# Fitting an antibody to a charged and nonpolar site on a MoaD/ThiS family protein

A surface that mixes charged and nonpolar groups poses two problems at once. A partner must cover the hydrocarbon while replacing the water it strips from charges and exposed backbone. The site examined here, on a MoaD/ThiS family protein from Chloroflexota, combined arginines, a lysine and an aspartate with prolines and aliphatic side chains, spread over helices, loops and a strand.

Target sequence: MRPLMSITVEAGGSLKARIVPHLTLKDVPTVGQAIERLRLPPDVALIMLVNGRIAHWTTELQDGDVLQLLPTIGGGAISITTAR

Starting antibody Fv: VH: DVQLQESGPSLVKPSQTLSLTCSVTGDSISDDQWSWIRKFPGNRLEYMGYVAYDNPPVYNPSLKSRISITRDTSKNQYYLDLNSVTTEDTATYYCANRYVDYWGQGTLVTVSA VL: DIVLTQSPATLSVTPGNSVSLSCRASQSVDSYFHWYQQKSHESPRLLIKYASRLESGIPSRFRGRGRGTRFRLSINSVETEDFGMYFCQQDFVLILTFGGGTKLEIK

Backbone model:
Amino acid sequence: MRPLMSITVEAGGSLKARIVPHLTLKDVPTVGQAIERLRLPPDVALIMLVNGRIAHWTTELQDGDVLQLLPTIGGGAISITTAR
Amino acid sequence: DVQLQESGPSLVKPSQTLSLTCSVTGDSISDDQWSWIRKFPGNRLEYMGYVAYDNPPVYNPSLKSRISITRDTSKNQYYLDLNSVTTEDTATYYCANRYVDYWGQGTLVTVSA
Amino acid sequence: DIVLTQSPATLSVTPGNSVSLSCRASQSVDSYFHWYQQKSHESPRLLIKYASRLESGIPSRFRGRGRGTRFRLSINSVETEDFGMYFCQQDFVLILTFGGGTKLEIK
Repeated sequence: MRPLMSITVEAGGSLKARIVPHLTLKDVPTVGQAIERLRLPPDVALIMLVNGRIAHWTTELQDGDVLQLLPTIGGGAISITTAR
Repeated sequence: DVQLQESGPSLVKPSQTLSLTCSVTGDSISDDQWSWIRKFPGNRLEYMGYVAYDNPPVYNPSLKSRISITRDTSKNQYYLDLNSVTTEDTATYYCANRYVDYWGQGTLVTVSA
Repeated sequence: DIVLTQSPATLSVTPGNSVSLSCRASQSVDSYFHWYQQKSHESPRLLIKYASRLESGIPSRFRGRGRGTRFRLSINSVETEDFGMYFCQQDFVLILTFGGGTKLEIK
């Protein structure tokens, strides 16, 4: 049995209604896999940060990473709430 | 294929604790989040709450502090305890994953003196 | 918290005809909205997720539409196997809620 990596998810904007603060996800090796585990609509537009840096669907995740998610509004920039 | 099977008593007396078990096969319970849902006579569905691997459980406020959802990874089971039941808790109880992609078969629990 | 109101409560239809069911949410749930079918003596079954995405194995005569607060489920050319209860459900917030159901019955 291999160890489970874990990350913390910090959601902003309207996502706070469905994602608890400091959510832990295990065994999610990429940002895309984490998004799928959160059951977001496939067409949701997000700003994604890993440890404060812009991330993409294919960005790899490591144990202890912080994934920040903020839905965007109609193609405009949105303020991001930074965790810790 | 993931299969969910509810088990427990079909009859519980008022003021007692209703205790149910969900046995999961075809997947490890540590790989998903798990919920309980009940269907009252008259077809009303109520999401009772869910439990996750390393996060606190989340409960429907309508159940206040009467509900507890726990799990035992070694048995690949998770559990519902509902305290201080009344006849209004008579329902078919289903286990499901958190987002309710799939459901167990359901078990009718009658609360009667 | 988020109330889903389904209408009509009962819908009588002759097989071969098409029908539409409505569900209204008390606040926006965006597309975090799903449809279930439950036949007598069976567990509910997911039909459509994210308002419009048909689940695998569900016939193409089922179609979902909507976003925000107003959602519809259409069944083109109802077959006898389609009779039963239909529930809408939202997962926009942590505690999911279901509509009160629409009973689809033979006319």

All structures and outcomes below were computed, and remain predictions that no measurement has checked. Residues are numbered sequentially along each chain, without an antibody numbering scheme. Each step was compared with the parent, meaning the best design up to that point.

## 1. Heavy-chain N55I / light-chain Y32I

The pair of heavy-chain N55I and light-chain Y32I ranked far worse than the parent. Heavy-chain Asn55, in CDR-H2, had hydrogen-bonded to the backbone of target Thr24, which an isoleucine side chain cannot do. Light-chain Tyr32, in CDR-L1, had laid its ring against target Arg18, Leu40 and Pro41. The variant could not be placed reliably on the target, and either loss may have been responsible.

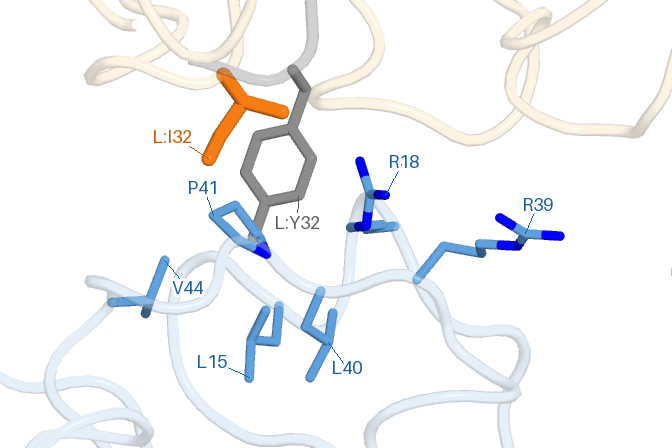
Light-chain Y32I near target Arg18, Leu40 and Pro41, with the old side chain gray, the new one orange and target residues blue. Here and below, any dashes link polar atoms that lie close in one sampled model; the discussion ignores those that don't recur across predictions.

## 2. Heavy-chain D31E / N97F

Heavy-chain D31E/N97F was predicted to impair binding severely. Asp31, in CDR-H1, had only grazed target Arg37, and Asn97, in CDR-H3, had made no lasting contact, so lost contacts do not explain why no credible complex emerged. A bulky ring at position 97 might have distorted CDR-H3, but the edits were not separated.

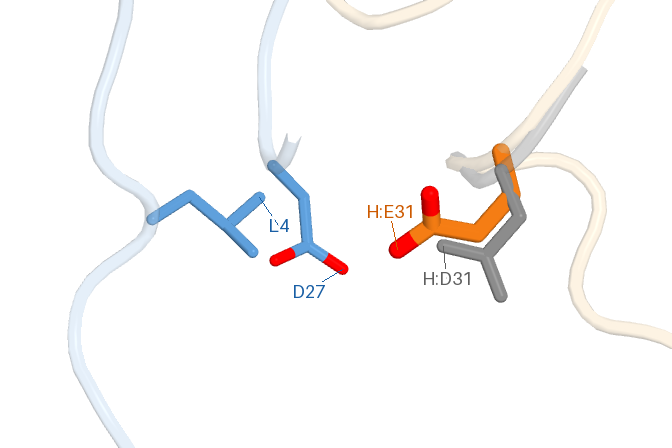
Heavy-chain D31E near target Leu4 and Asp27, with the variant superimposed on the parent's pose.

## 3. Heavy-chain R98P / light-chain L94F

With heavy-chain R98P and light-chain L94F, computed binding went down sharply. Heavy-chain Arg98, in CDR-H3, had hydrogen-bonded to the backbone of target Arg18. Light-chain Leu94, in CDR-L3, had rested against target Arg18 and Val20 while its backbone bonded to that of Ala17. Proline offers no donor and restricts a loop, and phenylalanine might have crowded the leucine's space. With the binding geometry left uncertain, neither explanation could be singled out.

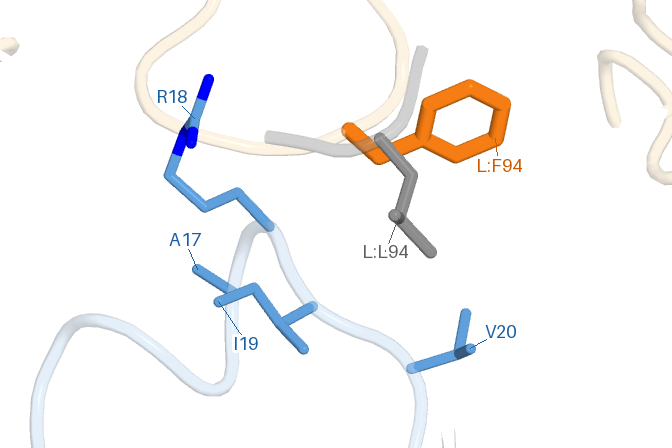
Light-chain L94F beside target Ala17, Arg18, Ile19 and Val20, overlaid on the parent's pose.

## 4. Heavy-chain Y99Q / light-chain S31F

Combining heavy-chain Y99Q with light-chain S31F made the modelled interaction much weaker. Heavy-chain Tyr99, in CDR-H3, had packed against target Arg39, whereas light-chain Ser31, in CDR-L1, had merely brushed Pro41. Aromatic rings give an arginine a broad face to lie on, and glutamine is a poor substitute. The added phenylalanine may also have interfered, and no dependable arrangement was found.

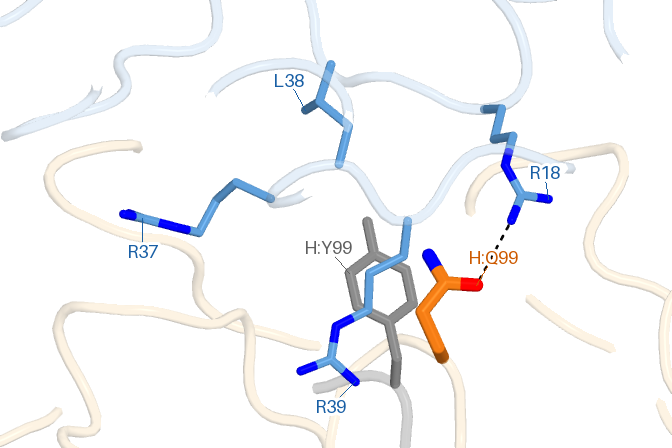
Heavy-chain Y99Q with target Arg18, Arg37, Leu38 and Arg39.

## 5. Heavy-chain R98L

On its own, heavy-chain R98L was predicted to be highly damaging. Leucine could not supply the hydrogen bond from this CDR-H3 position to the backbone of target Arg18, and the complex became ill-defined. Both replacements of heavy-chain Arg98 had removed a long donor side chain, suggesting that this bond helped position the antibody, even beside a positively charged target residue.

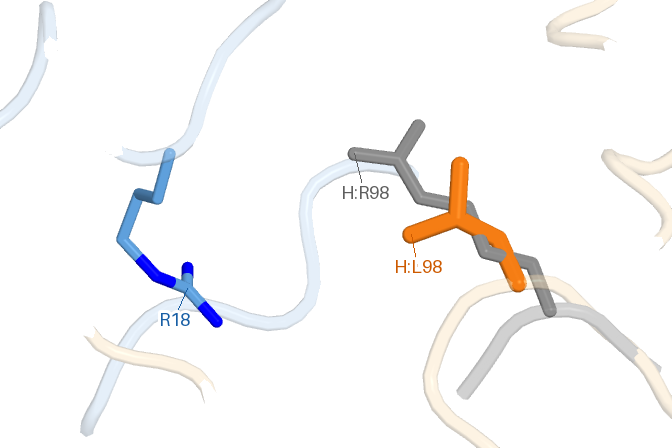
Heavy-chain R98L beside target Arg18.

## 6. Heavy-chain Y99R

The single edit heavy-chain Y99R ranked far below the parent. It exchanged the CDR-H3 ring lying against target Arg39 for a flexible cation, and the model found no convincing fit. Charge repulsion may have contributed, but the feature shared with the earlier glutamine variant was the missing aromatic surface.

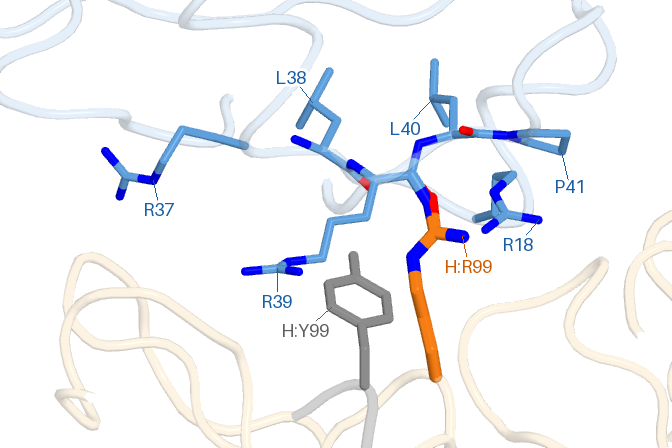
Heavy-chain Y99R near target Arg18, Leu38 and Arg39.

## 7. Light-chain Y32I / D91Y

Computed binding fell steeply with light-chain Y32I/D91Y. Asp91, in CDR-L3, had held target Arg18 through a salt bridge and a backbone hydrogen bond, while Tyr32 had covered the same arginine along with Leu40 and Pro41. The variant had no trustworthy pose. Removing the arginine's countercharge and its ring partner together was a plausible cause, though their separate costs remained unknown. The starting design was still the parent.

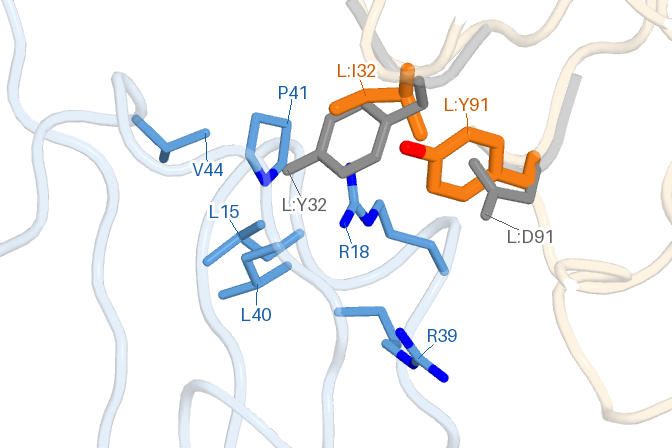
Light-chain Y32I/D91Y around target Arg18, Leu40 and Pro41.

## 8. Heavy-chain D101E

Heavy-chain D101E was predicted to improve binding. Asp101, in CDR-H3, had already formed a salt bridge with target Arg39. Glutamate kept that bridge and also packed against the arginine. Its extra methylene probably supplied the reach for a closer fit without sacrificing the charge. This design became the parent.

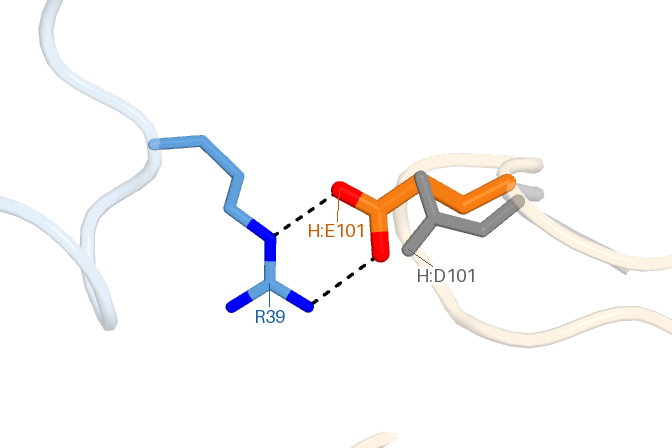
Heavy-chain D101E beside target Arg39.

## 9. Heavy-chain D31Y / light-chain F92K

The modelled interaction grew stronger with heavy-chain D31Y and light-chain F92K. Heavy-chain Asp31 had lacked a stable partner in this parent. Tyrosine reached from CDR-H1 to pack against target Leu4 and Asp27, hydrogen-bonded to Arg2, and made a backbone hydrogen bond with Arg37. In CDR-L3, light-chain Lys92 only skimmed target Ala17 and Arg18, much as phenylalanine had. Elsewhere, light-chain Ser31 settled against target Pro41.

The tyrosine's wider footprint offered the more visible explanation, but neither edit was tested alone. Both were carried forward.

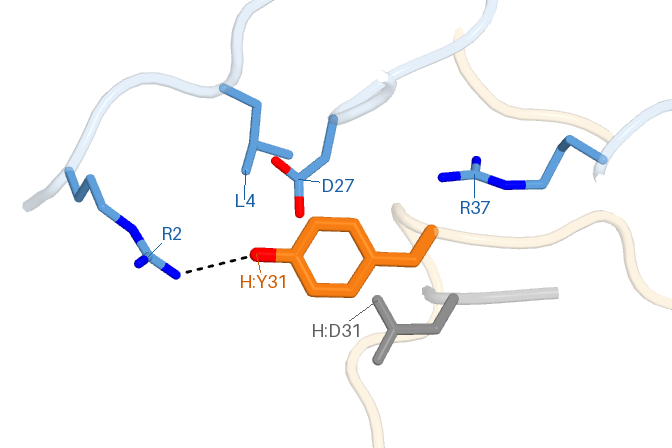
Heavy-chain D31Y among target Arg2, Leu4, Asp27 and Arg37.

## 10. Heavy-chain Y53E / light-chain S31M

Heavy-chain Y53E with light-chain S31M was predicted to be tolerated, ranking about level with the parent. In CDR-H2, glutamate replaced the tyrosine's packing on target Lys26 with a salt bridge, and heavy-chain Asn55 gained packing on Thr24. Light-chain Met31 lost the serine's contact with target Pro41 and its hydrogen bond to Asp43. The salt bridge from light-chain framework Arg67 to Asp43 also disappeared. Gains and losses may have cancelled, and the parent was kept.

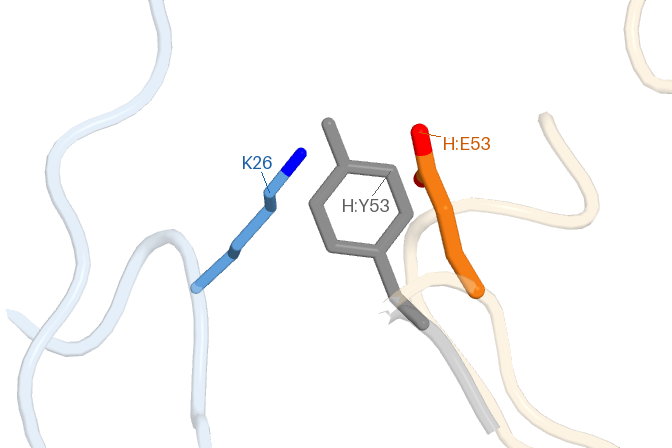
Heavy-chain Y53E beside target Lys26.

## 11. Heavy-chain Y31W / light-chain K92Y

Computed binding was essentially unchanged by heavy-chain Y31W and light-chain K92Y. Tryptophan kept the packing against target Asp27 but gave up the tyrosine's contacts with Arg2, Leu4 and Arg37. Light-chain Tyr92 remained peripheral, and light-chain Ser31 lost its packing on target Pro41. These losses carried no evident cost, which cautioned against attributing the gain in step 9 to the tyrosine's particular hydrogen bonds. Neither edit was retained.

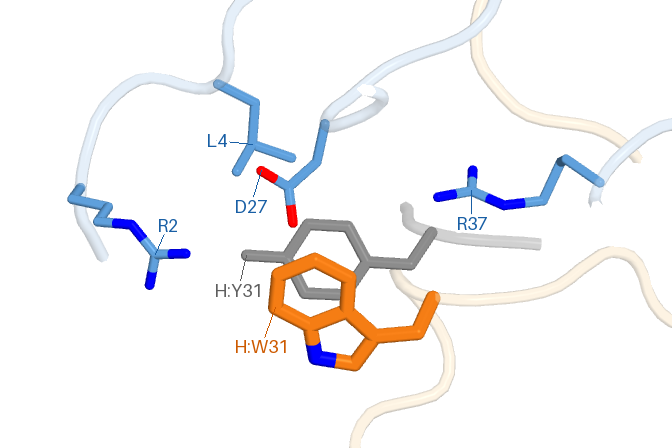
Heavy-chain Y31W with target Arg2, Leu4, Asp27 and Arg37.

## 12. Heavy-chain A52P / light-chain R53D

Together, heavy-chain A52P and light-chain R53D were predicted to be advantageous. Neither made much direct contact. Heavy-chain Pro52, in CDR-H2, grazed target Leu23, where alanine had made no persistent contact. Light-chain Asp53, in CDR-L2, only brushed target Pro42, as the arginine had in this parent.

The larger changes lay elsewhere. Heavy-chain Asn55 gained packing on target Val20, heavy-chain Tyr99 on Arg18, and light-chain Leu94 on Ala17. Light-chain framework Lys49 no longer sat close to the like charge of target Arg39. Proline may have steadied its loop, and the charge reversal may have suited the basic site, but the contributions could not be separated. Both edits entered the parent.

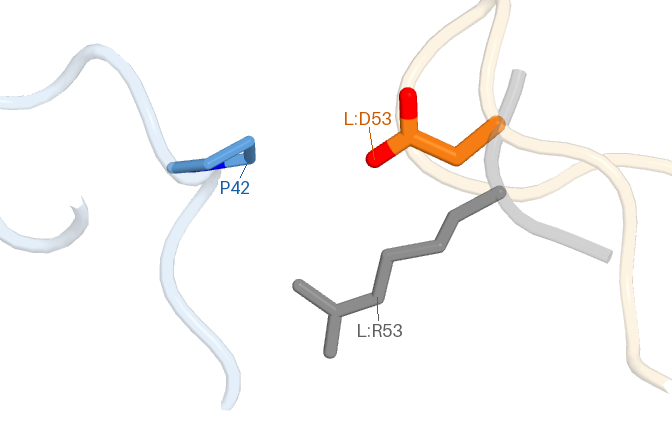
Light-chain R53D near target Pro42.

## 13. Heavy-chain Y99L / light-chain Y32H

The design bearing heavy-chain Y99L and light-chain Y32H ranked far worse. Heavy-chain Tyr99 had by now spanned target Arg18, Leu38 and Arg39, but leucine reached only Arg39. Light-chain His32 hydrogen-bonded to target Arg18 and still packed against it and Pro41, yet lost Leu40. Contacts in CDR-H2 also shifted, with heavy-chain Asn55 losing its packing on target Val20 and its bond to the His22 backbone. New contacts apparently did not compensate for shrinking both tyrosines, and the pair was discarded.

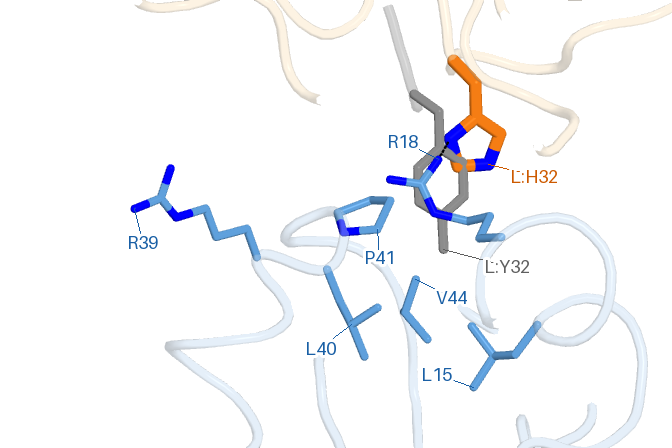
Light-chain Y32H near target Arg18, Leu40 and Pro41.

## 14. Light-chain K92F / L94R

Light-chain K92F/L94R weakened the modelled interaction. Restoring phenylalanine at position 92 left the faint contacts there unchanged. Arg94 kept the backbone bond to target Ala17 and added a hydrogen bond to the Lys16 backbone, but lost the leucine's packing on Ala17 and Ile19. Packing also lapsed between heavy-chain Tyr99 and target Arg18, light-chain Ser31 and Pro41, and light-chain Tyr32 and Leu40. The nonpolar patch probably suited a compact aliphatic group better, although the reversal at position 92 may have contributed. The parent stood.

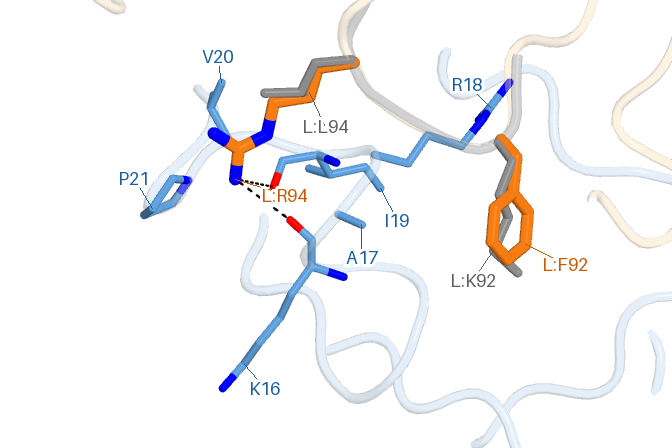
Light-chain K92F/L94R along target Lys16, Ala17, Arg18, Ile19 and Val20.

## 15. Heavy-chain D54M / light-chain Y32F

Heavy-chain D54M and light-chain Y32F left the ranking about the same. In CDR-H2, methionine kept the aspartate's packing on target Thr24 but lost both the packing and the salt bridge with Lys26. Heavy-chain Ser30 and Tyr31 picked up contact with that lysine, while heavy-chain Tyr53 lost Leu25. Light-chain Phe32 preserved the packing on target Arg18, Leu40 and Pro41, suggesting that the six-membered ring mattered more than its hydroxyl. The edits were not adopted.

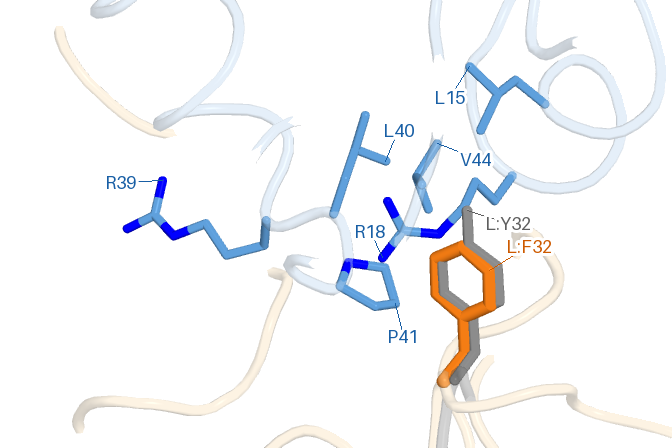
Light-chain Y32F against target Arg18, Leu40 and Pro41.

## The resulting design

The best design was the one from step 12, carrying heavy-chain D31Y/A52P/D101E and light-chain R53D/F92K. It ranked far better than the start, and its interface was predicted with confidence.

Final antibody Fv: VH: DVQLQESGPSLVKPSQTLSLTCSVTGDSISYDQWSWIRKFPGNRLEYMGYVPYDNPPVYNPSLKSRISITRDTSKNQYYLDLNSVTTEDTATYYCANRYVEYWGQGTLVTVSA VL: DIVLTQSPATLSVTPGNSVSLSCRASQSVDSYFHWYQQKSHESPRLLIKYASDLESGIPSRFRGRGRGTRFRLSINSVETEDFGMYFCQQDKVLILTFGGGTKLEIK

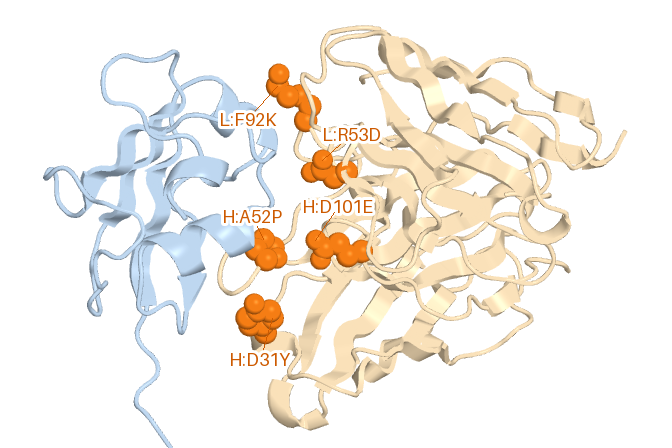
The final complex, with the target pale blue, the antibody pale orange and side chains that differ from the start as orange spheres.

## What the target favored

The predictions favored surrounding target Arg18 and Arg39 with both carboxylates and aromatic rings. Light-chain Asp91 paired with Arg18, while heavy-chain Glu101 and Asp32 paired with Arg39, and glutamate outranked aspartate at position 101. Heavy-chain Tyr99 spanned both arginines. Light-chain Tyr32, for which phenylalanine appeared acceptable, and the unedited light-chain Tyr50 extended the aromatic cover over target Leu40 and Pro41.

Exposed target backbone was met by hydrogen-bonding side chains, heavy-chain Arg98 at Arg18 and heavy-chain Asn55 at His22 and Thr24. Light-chain Leu94 supplied aliphatic packing from target Ala17 to Val20. The contacts with target Lys26 and Asp43 seemed more negotiable, as did heavy-chain position 31 and light-chain position 92.

The clearest predicted liabilities, each seen in a single edit, were leucine in place of heavy-chain Arg98 and arginine in place of heavy-chain Tyr99. Paired edits also argued, less directly, against other nonaromatic residues at heavy-chain 99, isoleucine or histidine at light-chain 32, loss of the acid at light-chain 91, and larger side chains at light-chain 94.